# Mutating a minibinder against a chalcone isomerase domain-containing protein

The target is a chalcone isomerase domain-containing protein from Gammaproteobacteria. Its binding site, mostly strands and loops, combines aromatic and charged side chains.

Target sequence: MKYLPIIMALTLGGMAPSPAWSQVSFKAVGEGVMSYMFWDLYRAKLATTDGDYQAGEHPVRLTLTYLRDIEASDIVKATFDQWRHLDKAQYVSEYGDTLQGLWPDITEGDSLAFETNEQGVGTFYYNGEKLQTIEQQAFSEAFLAIWLSPNTSEPKLRQKLIGASE

Starting 71-residue minibinder: NENILKMSNAKVSMLFMEAWNEYAMRVLENYKEEYGASEEEVEELSKELAAEGEKYMARLKELLKELRAQQ

Predicted starting complex, target first:
């Protein structure tokens, strides 16, 4: 019993919101599961301030809740592979150094979230704690395109995220 | 260079998934091409292989946890 209040206090203190944009009221747009071959890797959820999605709008929040333990280096490699799939290999050279050391190794159940402000500036969160703000607005478009571009490698997941098929 | 008892859970999971993917794809390819299974039959077996892969991965992690505790 005495450890439960301490855990909750640390959790709440560790999740203390940063500036006002982190307290934006988000409404769910859609969600789906990302799979690789025979394996579900994460559940993705997209949220906006009104629960609808228009291409390129901000603020948005994309939350990935992982179903597997994943090394950070594999998340970086997957990001590069997805940018190459989108015929955007220039993003690998422009943002590749930014991704090095950005994300921790993932344990099953962990979440990574990417949340943009009204200007499109994005911030990564790990289990609700801020990792880093990426000041280049263009990074947010590049990163979100992996899931939200019409040319995504996962068009069924995209439809679920934007609310088109559900 | 890393022995399996010292590998991270993430690395063990990746190794297992890659091996399971190769095995399962070969089974499904044979089922489709040599047996002549329909798309529906292949999809049904694919779902069963996915479920079995989950069970084996969970068991592998428990076995490694036990072996690591003996170190």
């Amino acid at each position: 019993m005495k450890y439960l209040p301490i855990i909750m206090a640390l959790t709440l203190g560790g999740m203390a919101p940063s500036p006002a944009w982190s307290q934006v009221s988000f409404k769910a747009v859609g969600e789906g599961v990302m799979s690789y071959m025979f394996w579900d890797l994460y559940r993705a959820k997209l949220a906006t301030t009104d629960g609808d999605y228009q291409a390129g709008e901000h603020p948005v929040r994309l939350t990935l809740t992982y179903l597997r333990d994943i090394e950070a280096s594999d998340i970086v490699k997957a990001t590069f592979d997805q940018w190459r799939h989108l015929d955007k290999a220039q993003y690998v050279s422009e943002y590749g150094d930014t991704l090095q050391g950005l994300w921790p190794d993932i344990t099953e159940g962990d979440s990574l979230a990417f949340e943009t402000n009204e200007q499109g500036v994005g911030t990564f969160y790990y289990n609700g704690e801020k990792l880093q703000t990426i000041e280049q607005q263009a990074f947010s478009e590049a990163f979100l395109a992996i899931w939200l571009s019409p040319n995504t490698s996962e068009p069924k997941l995209r439809q679920k995220l934007i609310g088109a098929s559900e | 260079n890393e022995n399996i008892l010292k590998m991270s859970n993430a690395k063990v999971s990746m190794l297992f998934m890659e091996a399971w993917n190769e095995y399962a794809m070969r089974v499904l390819e044979n089922y489709k091409e040599e047996y002549g299974a329909s798309e529906e039959e292949v999809e049904e077996l694919s779902k069963e292989l996915a479920a079995e892969g989950e069970k084996y991965m969970a068991r592998l992690k428990e076995l490694l946890k036990e072996l690591r505790a003996q170190q």

All structures and outcomes here are computational predictions, with nothing measured experimentally. Each design mutates the baseline, the best design so far, and mutations carry forward only where stated. Target residues are always marked as such; all others belong to the binder.

Initially, binder helices 1 and 2 surround target F38 and W39, while the start of helix 1 lies against target D69, I70 and E71.

## F16L and A24R

Problem: If built, would this design bind better than the baseline?

Solution: Probably not; it is predicted to fall short. On helix 1, L16 loses the contact that phenylalanine makes with target W39. R24 still meets target F38, but L28 no longer does, and N21 loses its hydrogen bond to target W39. The missing ring or the bulky arginine could be responsible.

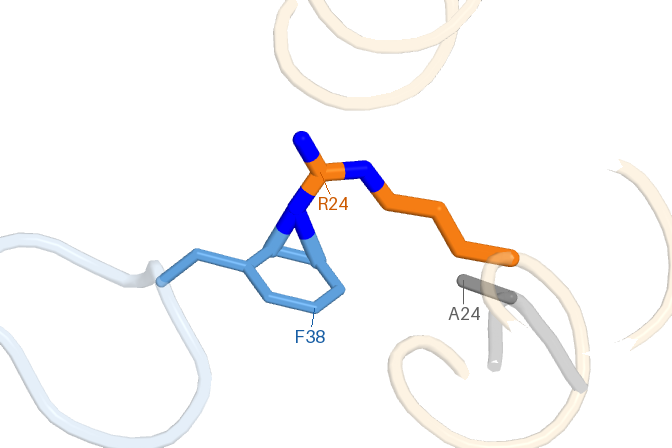
A24R beside target F38, with the old side chain gray, the new one orange and the target blue. Only one of the repeated predictions is pictured each time, with dashes for its possible hydrogen bonds; the text counts only contacts that most of the models share.

## N9A and A24V

Problem: What does this pair do to binding?

Solution: It weakens predicted binding. Alanine at helix 1 position 9 nearly loses touch with target D69. V24 keeps contact with target F38 while L28 and A50 lose it, suggesting that a larger residue here displaces its neighbours.

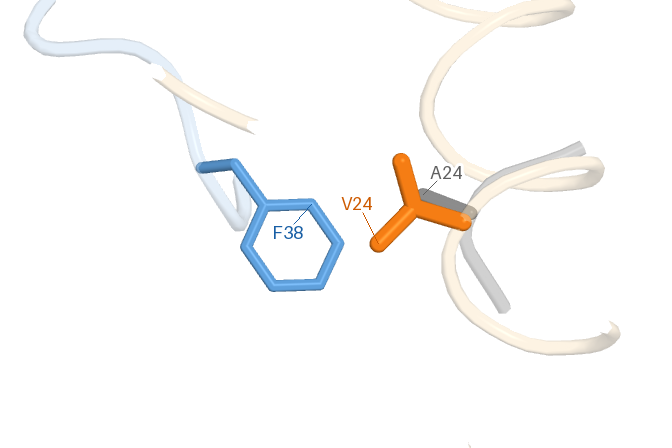
A24V beside target F38.

## M14K and A50K

Problem: What is the likely effect of these lysines?

Solution: A predicted gain in binding, and both enter the baseline. On helix 1, M14 only grazes target D74, whereas K14 forms salt bridges with target E71 and D74. On helix 2, K50 retains packing against target F38 and pairs with target D40. Matching positive charges to acids plausibly helps, though neither mutation is tested alone.

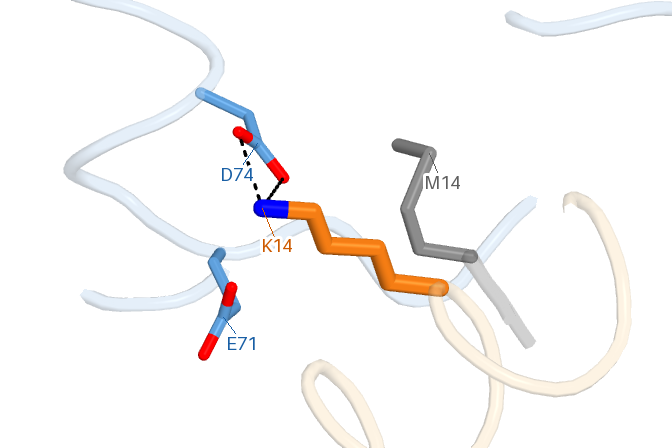
M14K with target E71 and D74.

## K11A and E62A

Problem: Keep or toss, for binding?

Solution: Either; predicted binding is about the same, so the baseline stays. A11 gives up most of lysine's contact with target E71, which appears dispensable. Position 62, on helix 2, has no stable target contact before or after.

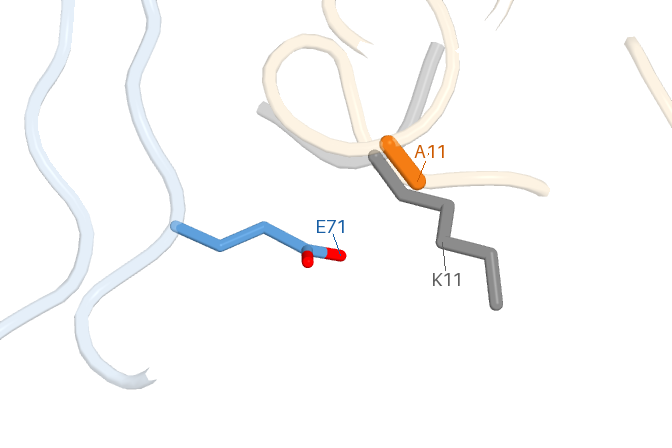
K11A beside target E71.

## M17Y and N21L

Problem: Would this design outdo the baseline at binding?

Solution: Probably not; it is predicted to fall far short. In helix 1, L21 touches target M37 and F38 but cannot make asparagine's side-chain hydrogen bond to target W39. Y17 keeps methionine's packing on target W39 and R68 and adds a backbone hydrogen bond, yet F16, M25 and L28 lose contacts. The fit around the target's aromatic pair seems disturbed.

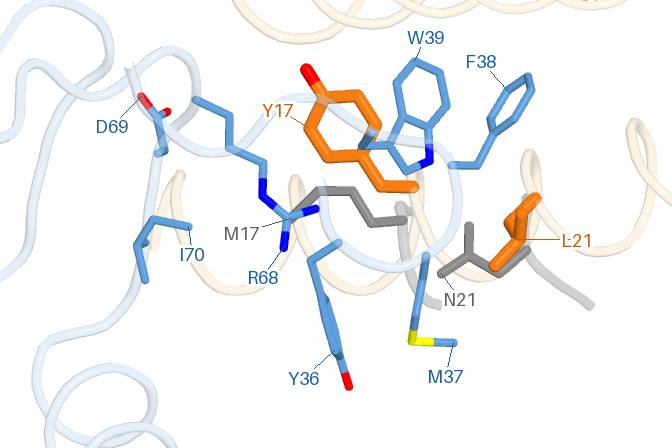
M17Y and N21L with target M37, F38, W39 and R68.

## N9E and M17V

Problem: How does binding respond to these mutations?

Solution: Predicted binding weakens sharply. E9 replaces a neutral contact with a negative charge near target D69, inviting repulsion. V17 still touches target W39 but, being shorter than methionine, misses target R68. Both changes may contribute.

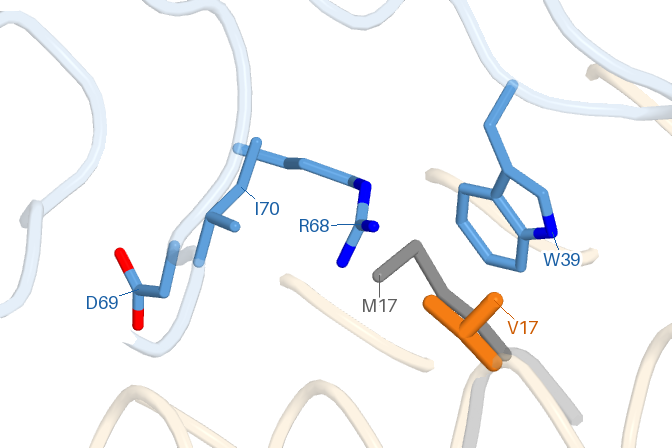
M17V with target W39, R68, D69 and I70.

## F16Y and M57I

Problem: What effect is likely here?

Solution: A loss in predicted binding. Position 16 on helix 1 and position 57 on helix 2 rest against target W39 both before and after, so the contacts do not explain the decline.

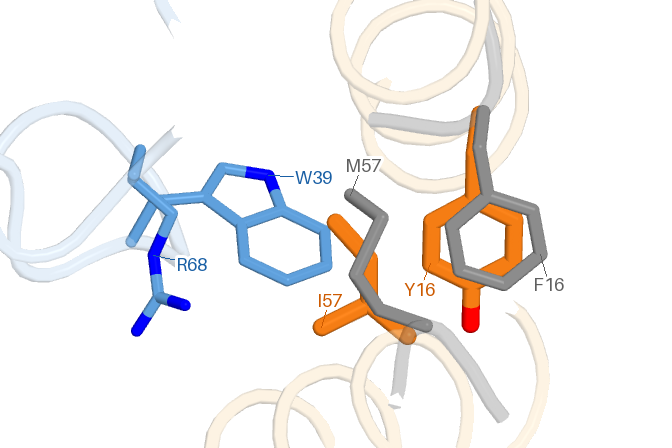
F16Y and M57I with target W39 and R68.

## E54R and M57Q

Problem: Are these worth keeping for binding?

Solution: Toss them; computed binding worsens. On helix 2, E54 lies against target W39 and pairs with target R68. Arginine trades both contacts for a salt bridge to target E108. Q57 stays on target W39 and hydrogen-bonds to target R68, but the new polar contacts apparently fail to compensate.

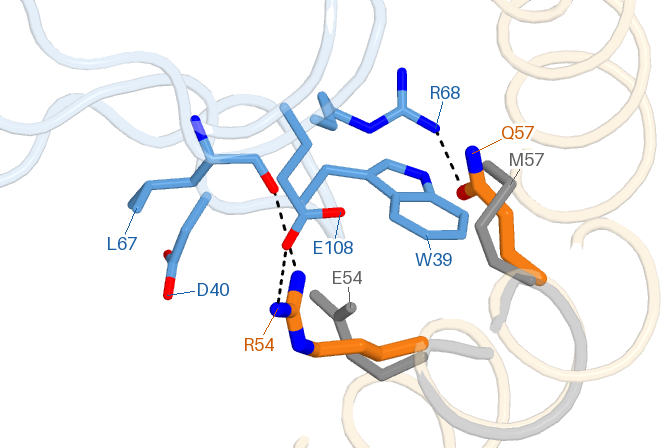
E54R and M57Q with target W39, R68 and E108.

## A10H and N21V

Problem: If made, would this design beat the baseline?

Solution: Probably not; predicted binding is far worse. No reliable bound arrangement emerges, so only the old contacts offer clues. Histidine may not fit where A10 nestles against target D69, I70 and E71, and valine cannot reproduce N21's hydrogen bond to target W39.

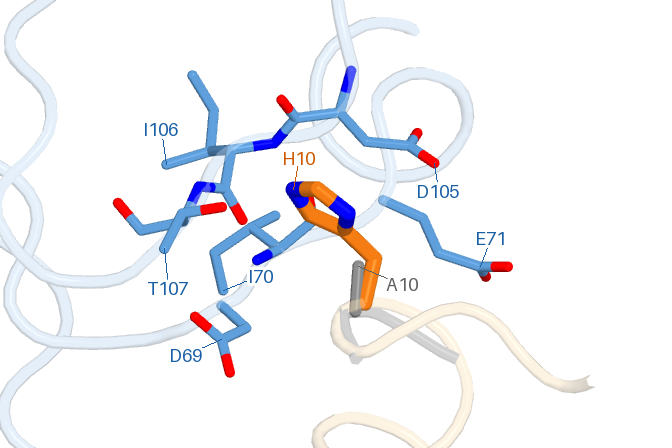
A10H, overlaid on the baseline pose, with target D69, I70, E71 and D105.

## A10G and L64V

Problem: What do these mutations do to binding?

Solution: Nothing notable; predicted binding holds steady and the baseline stands. G10 only brushes target D69, I70 and E71, while S8 gains a hydrogen bond to target E71, perhaps offsetting the lost methyl group. Neither residue at helix 2 position 64 engages the target steadily.

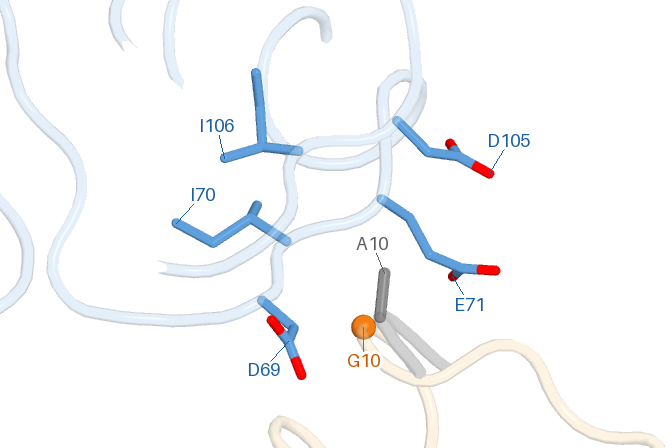
A10G with target D69, I70, E71 and D105.

## K14R and M57L

Problem: What is the likely result of this pair?

Solution: A predicted loss of binding. R14 preserves the salt bridges to target E71 and D74 but loses lysine's packing against the latter. L57, like methionine, contacts target W39. Shape may matter at either position even when charge or hydrophobicity is conserved.

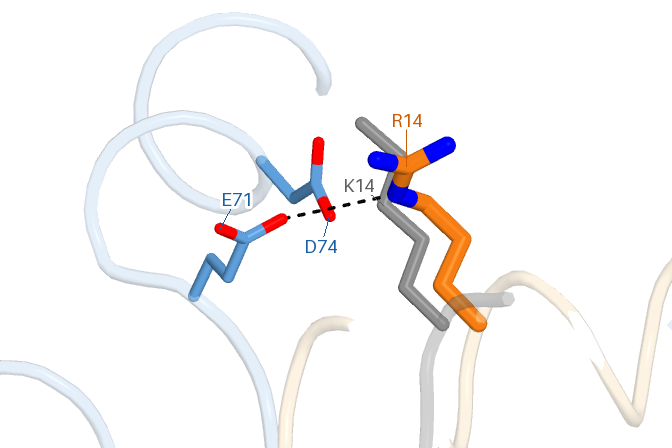
K14R with target E71 and D74.

## K14I and E54F

Problem: Keep or toss this pair?

Solution: Toss; modelled binding is much worse. The hydrophobic replacements remove the salt bridges from K14 to target E71 and D74, and from E54 to target R68. Neither packs well in return: I14 skims target R68 and D74, and F54 scarcely reaches target W39 and E108.

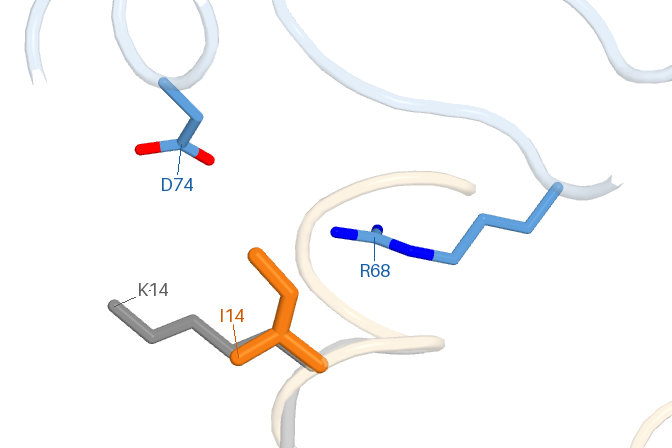
K14I with target R68 and D74, the old binder overlaid on the new pose.

## A10G and S13T

Problem: Would this design bind more tightly than the baseline?

Solution: Probably not; they are predicted to be even, and neither mutation is kept. G10 again loosens its contacts as S8 bonds to target E71. On helix 1, T13 remains marginal to target D69, like serine. M17 loses contact with target R68 at no evident net cost.

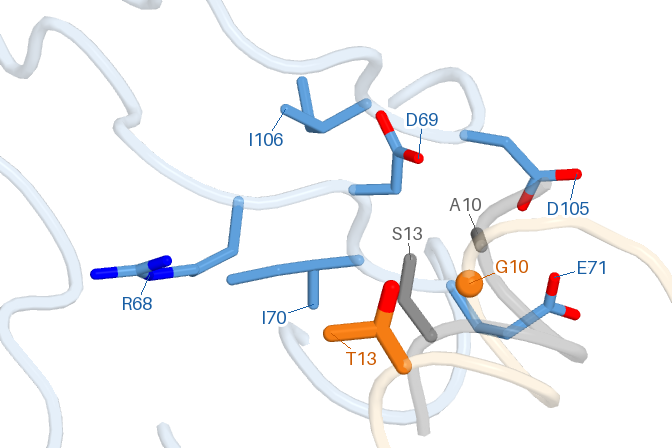
A10G and S13T with target R68, D69, I70 and E71.

## S46H and E54P

Problem: What happens to binding with these mutations?

Solution: Predicted binding strengthens, and both join the baseline. On helix 2, S46 hardly reaches target F38, whereas H46 packs against it and hydrogen-bonds to the backbone of target M37. P54 gives up the salt bridge but rests against target W39 and R68. New hydrogen bonds also link S13 to the backbone of target D69, and K50 to target S35. Proline usually strains a helix, so it may either adjust the fit or simply be tolerated alongside a helpful histidine.

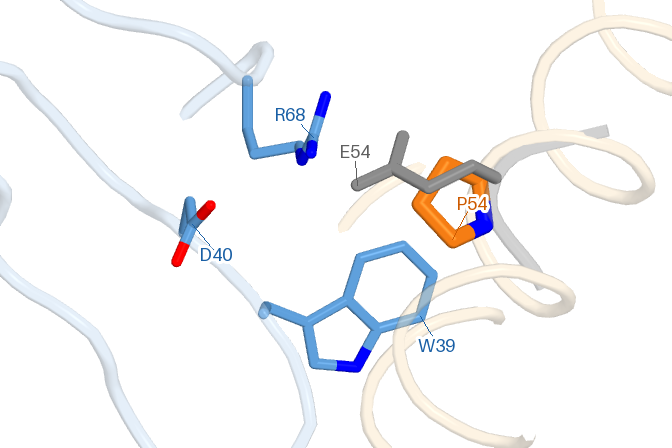
E54P with target W39, D40 and R68.

## K14W and A24Q

Problem: What change in binding is likely?

Solution: A large predicted loss. W14 leans on target R68 and forfeits the salt bridges to target E71 and D74. Q24 still meets target F38, but S13 lets go of target D69 and P54 of target R68. Lost charge pairing is a plausible cause, as is extra bulk at position 24.

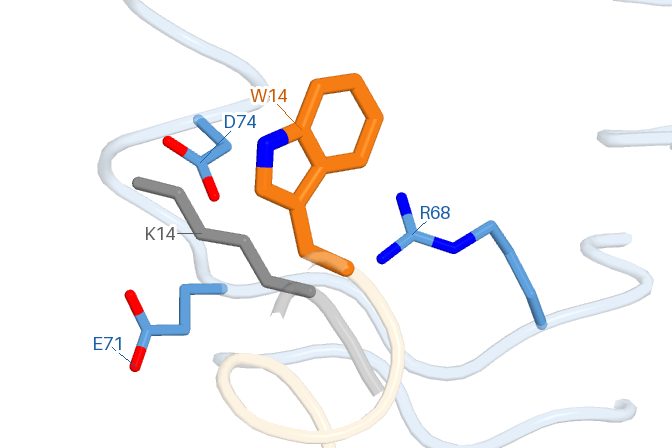
K14W with target R68, E71 and D74.

## H46M and P54F

Problem: Judged on binding, keep or toss?

Solution: Toss; predicted binding drops steeply. M46 stays against target F38 but lacks histidine's hydrogen bond to the target M37 backbone. F54 touches target R68 but leaves target W39. The hydrogen bonds from S13 and K50 also vanish, suggesting a wider shift in fit.

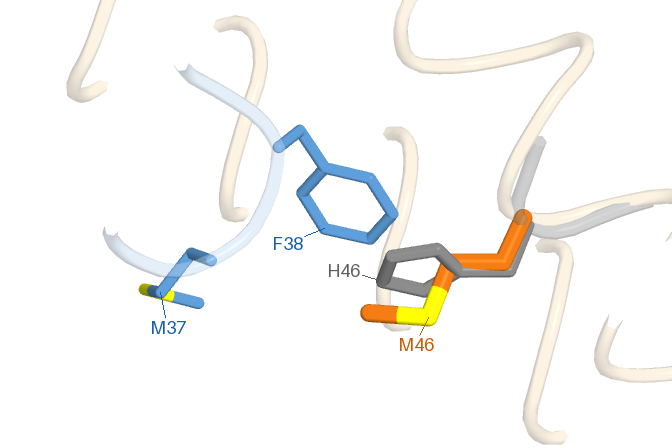
H46M with target M37 and F38.

## K50Q and K61Q

Problem: If built, would this design surpass the baseline?

Solution: Probably not; weaker binding is expected. Q50 stays on target F38, loses the hydrogen bond to target S35 and exchanges its salt bridge with target D40 for a hydrogen bond. Further along helix 2, Q61 loses lysine's salt bridges to target D69 and E108. Reduced attraction to these acids may explain the decline.

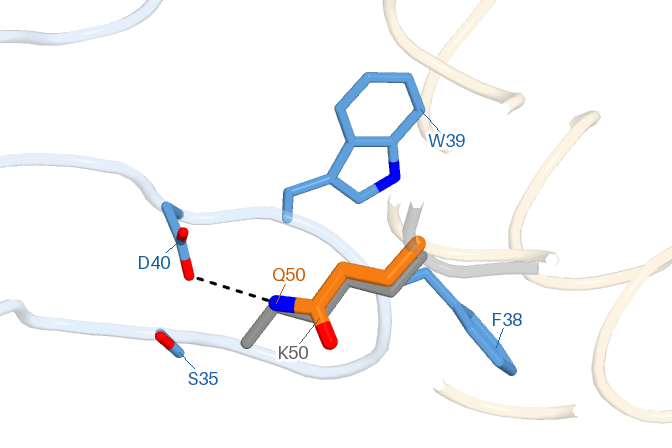
K50Q with target S35, F38, W39 and D40.

## N21V and G53M

Problem: What does this combination do to binding?

Solution: It greatly weakens predicted binding, and the complex cannot be modelled with confidence. Valine lacks the amide with which N21 hydrogen-bonds to target W39. On helix 2, G53 sits at the edge of that same tryptophan, where methionine may be too large. Either mutation could unseat the binder.

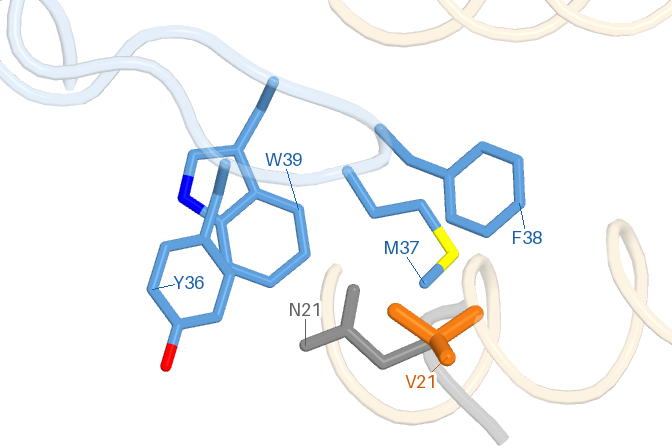
N21V with target Y36, M37, F38 and W39.

## L28M and K50S

Problem: What is the likely effect of this pair?

Solution: No real change in predicted binding, so the baseline stays. M28 and S50 both maintain packing against target F38, though serine drops lysine's links to target S35 and D40. Unless M28 compensates, charge at position 50 seems dispensable. That points tentatively to K61Q in the loss with K50Q, and to M14K in the gain with A50K.

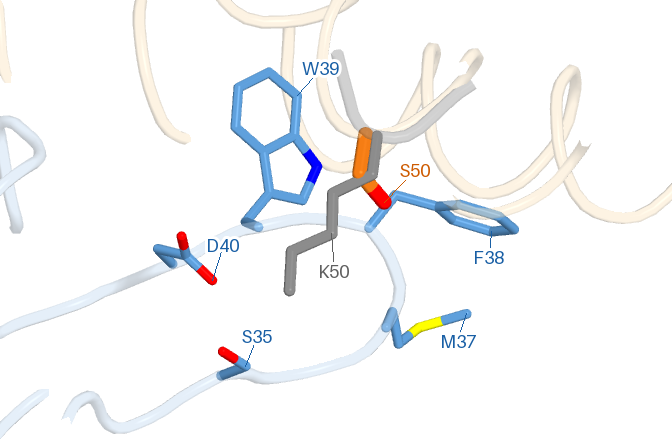
K50S with target S35, F38 and D40.

## M14K, S46H, A50K and E54P together

The best design carries these four mutations and is predicted to bind far better than the starting minibinder.

Final sequence: NENILKMSNAKVSKLFMEAWNEYAMRVLENYKEEYGASEEEVEELHKELKAEGPKYMARLKELLKELRAQQ

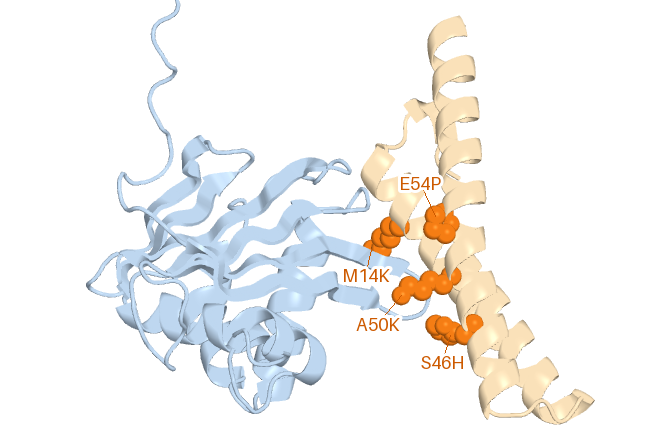
The final complex, with the target pale blue, the binder pale orange and side chains that differ from the start as orange spheres.

## What this target wants from a binder

Because mutations come in pairs, preferences at single positions are inferences. The predictions favor a close hydrophobic fit around the target's aromatic pair: F16, M17, W20, P54 and M57 against target W39, and A24, M25, L28 and L49 against target F38. They also favor hydrogen bonds alongside this packing, from N21 to target W39 and from H46 to the target M37 backbone.

Facing the target's acids, lysine is preferred at position 14, for target E71 and D74, and at position 61, for target D69 and E108. Position 50 appears to accept lysine or serine, and position 10 a small alanine or glycine.

The predictions argue against hydrophobic replacements for K14 or N21, added bulk at positions 10, 24 or 53, an acid at position 9, and phenylalanine or arginine at position 54. Even conservative replacements for F16, M17 or M57 appear only in designs with weaker predicted binding.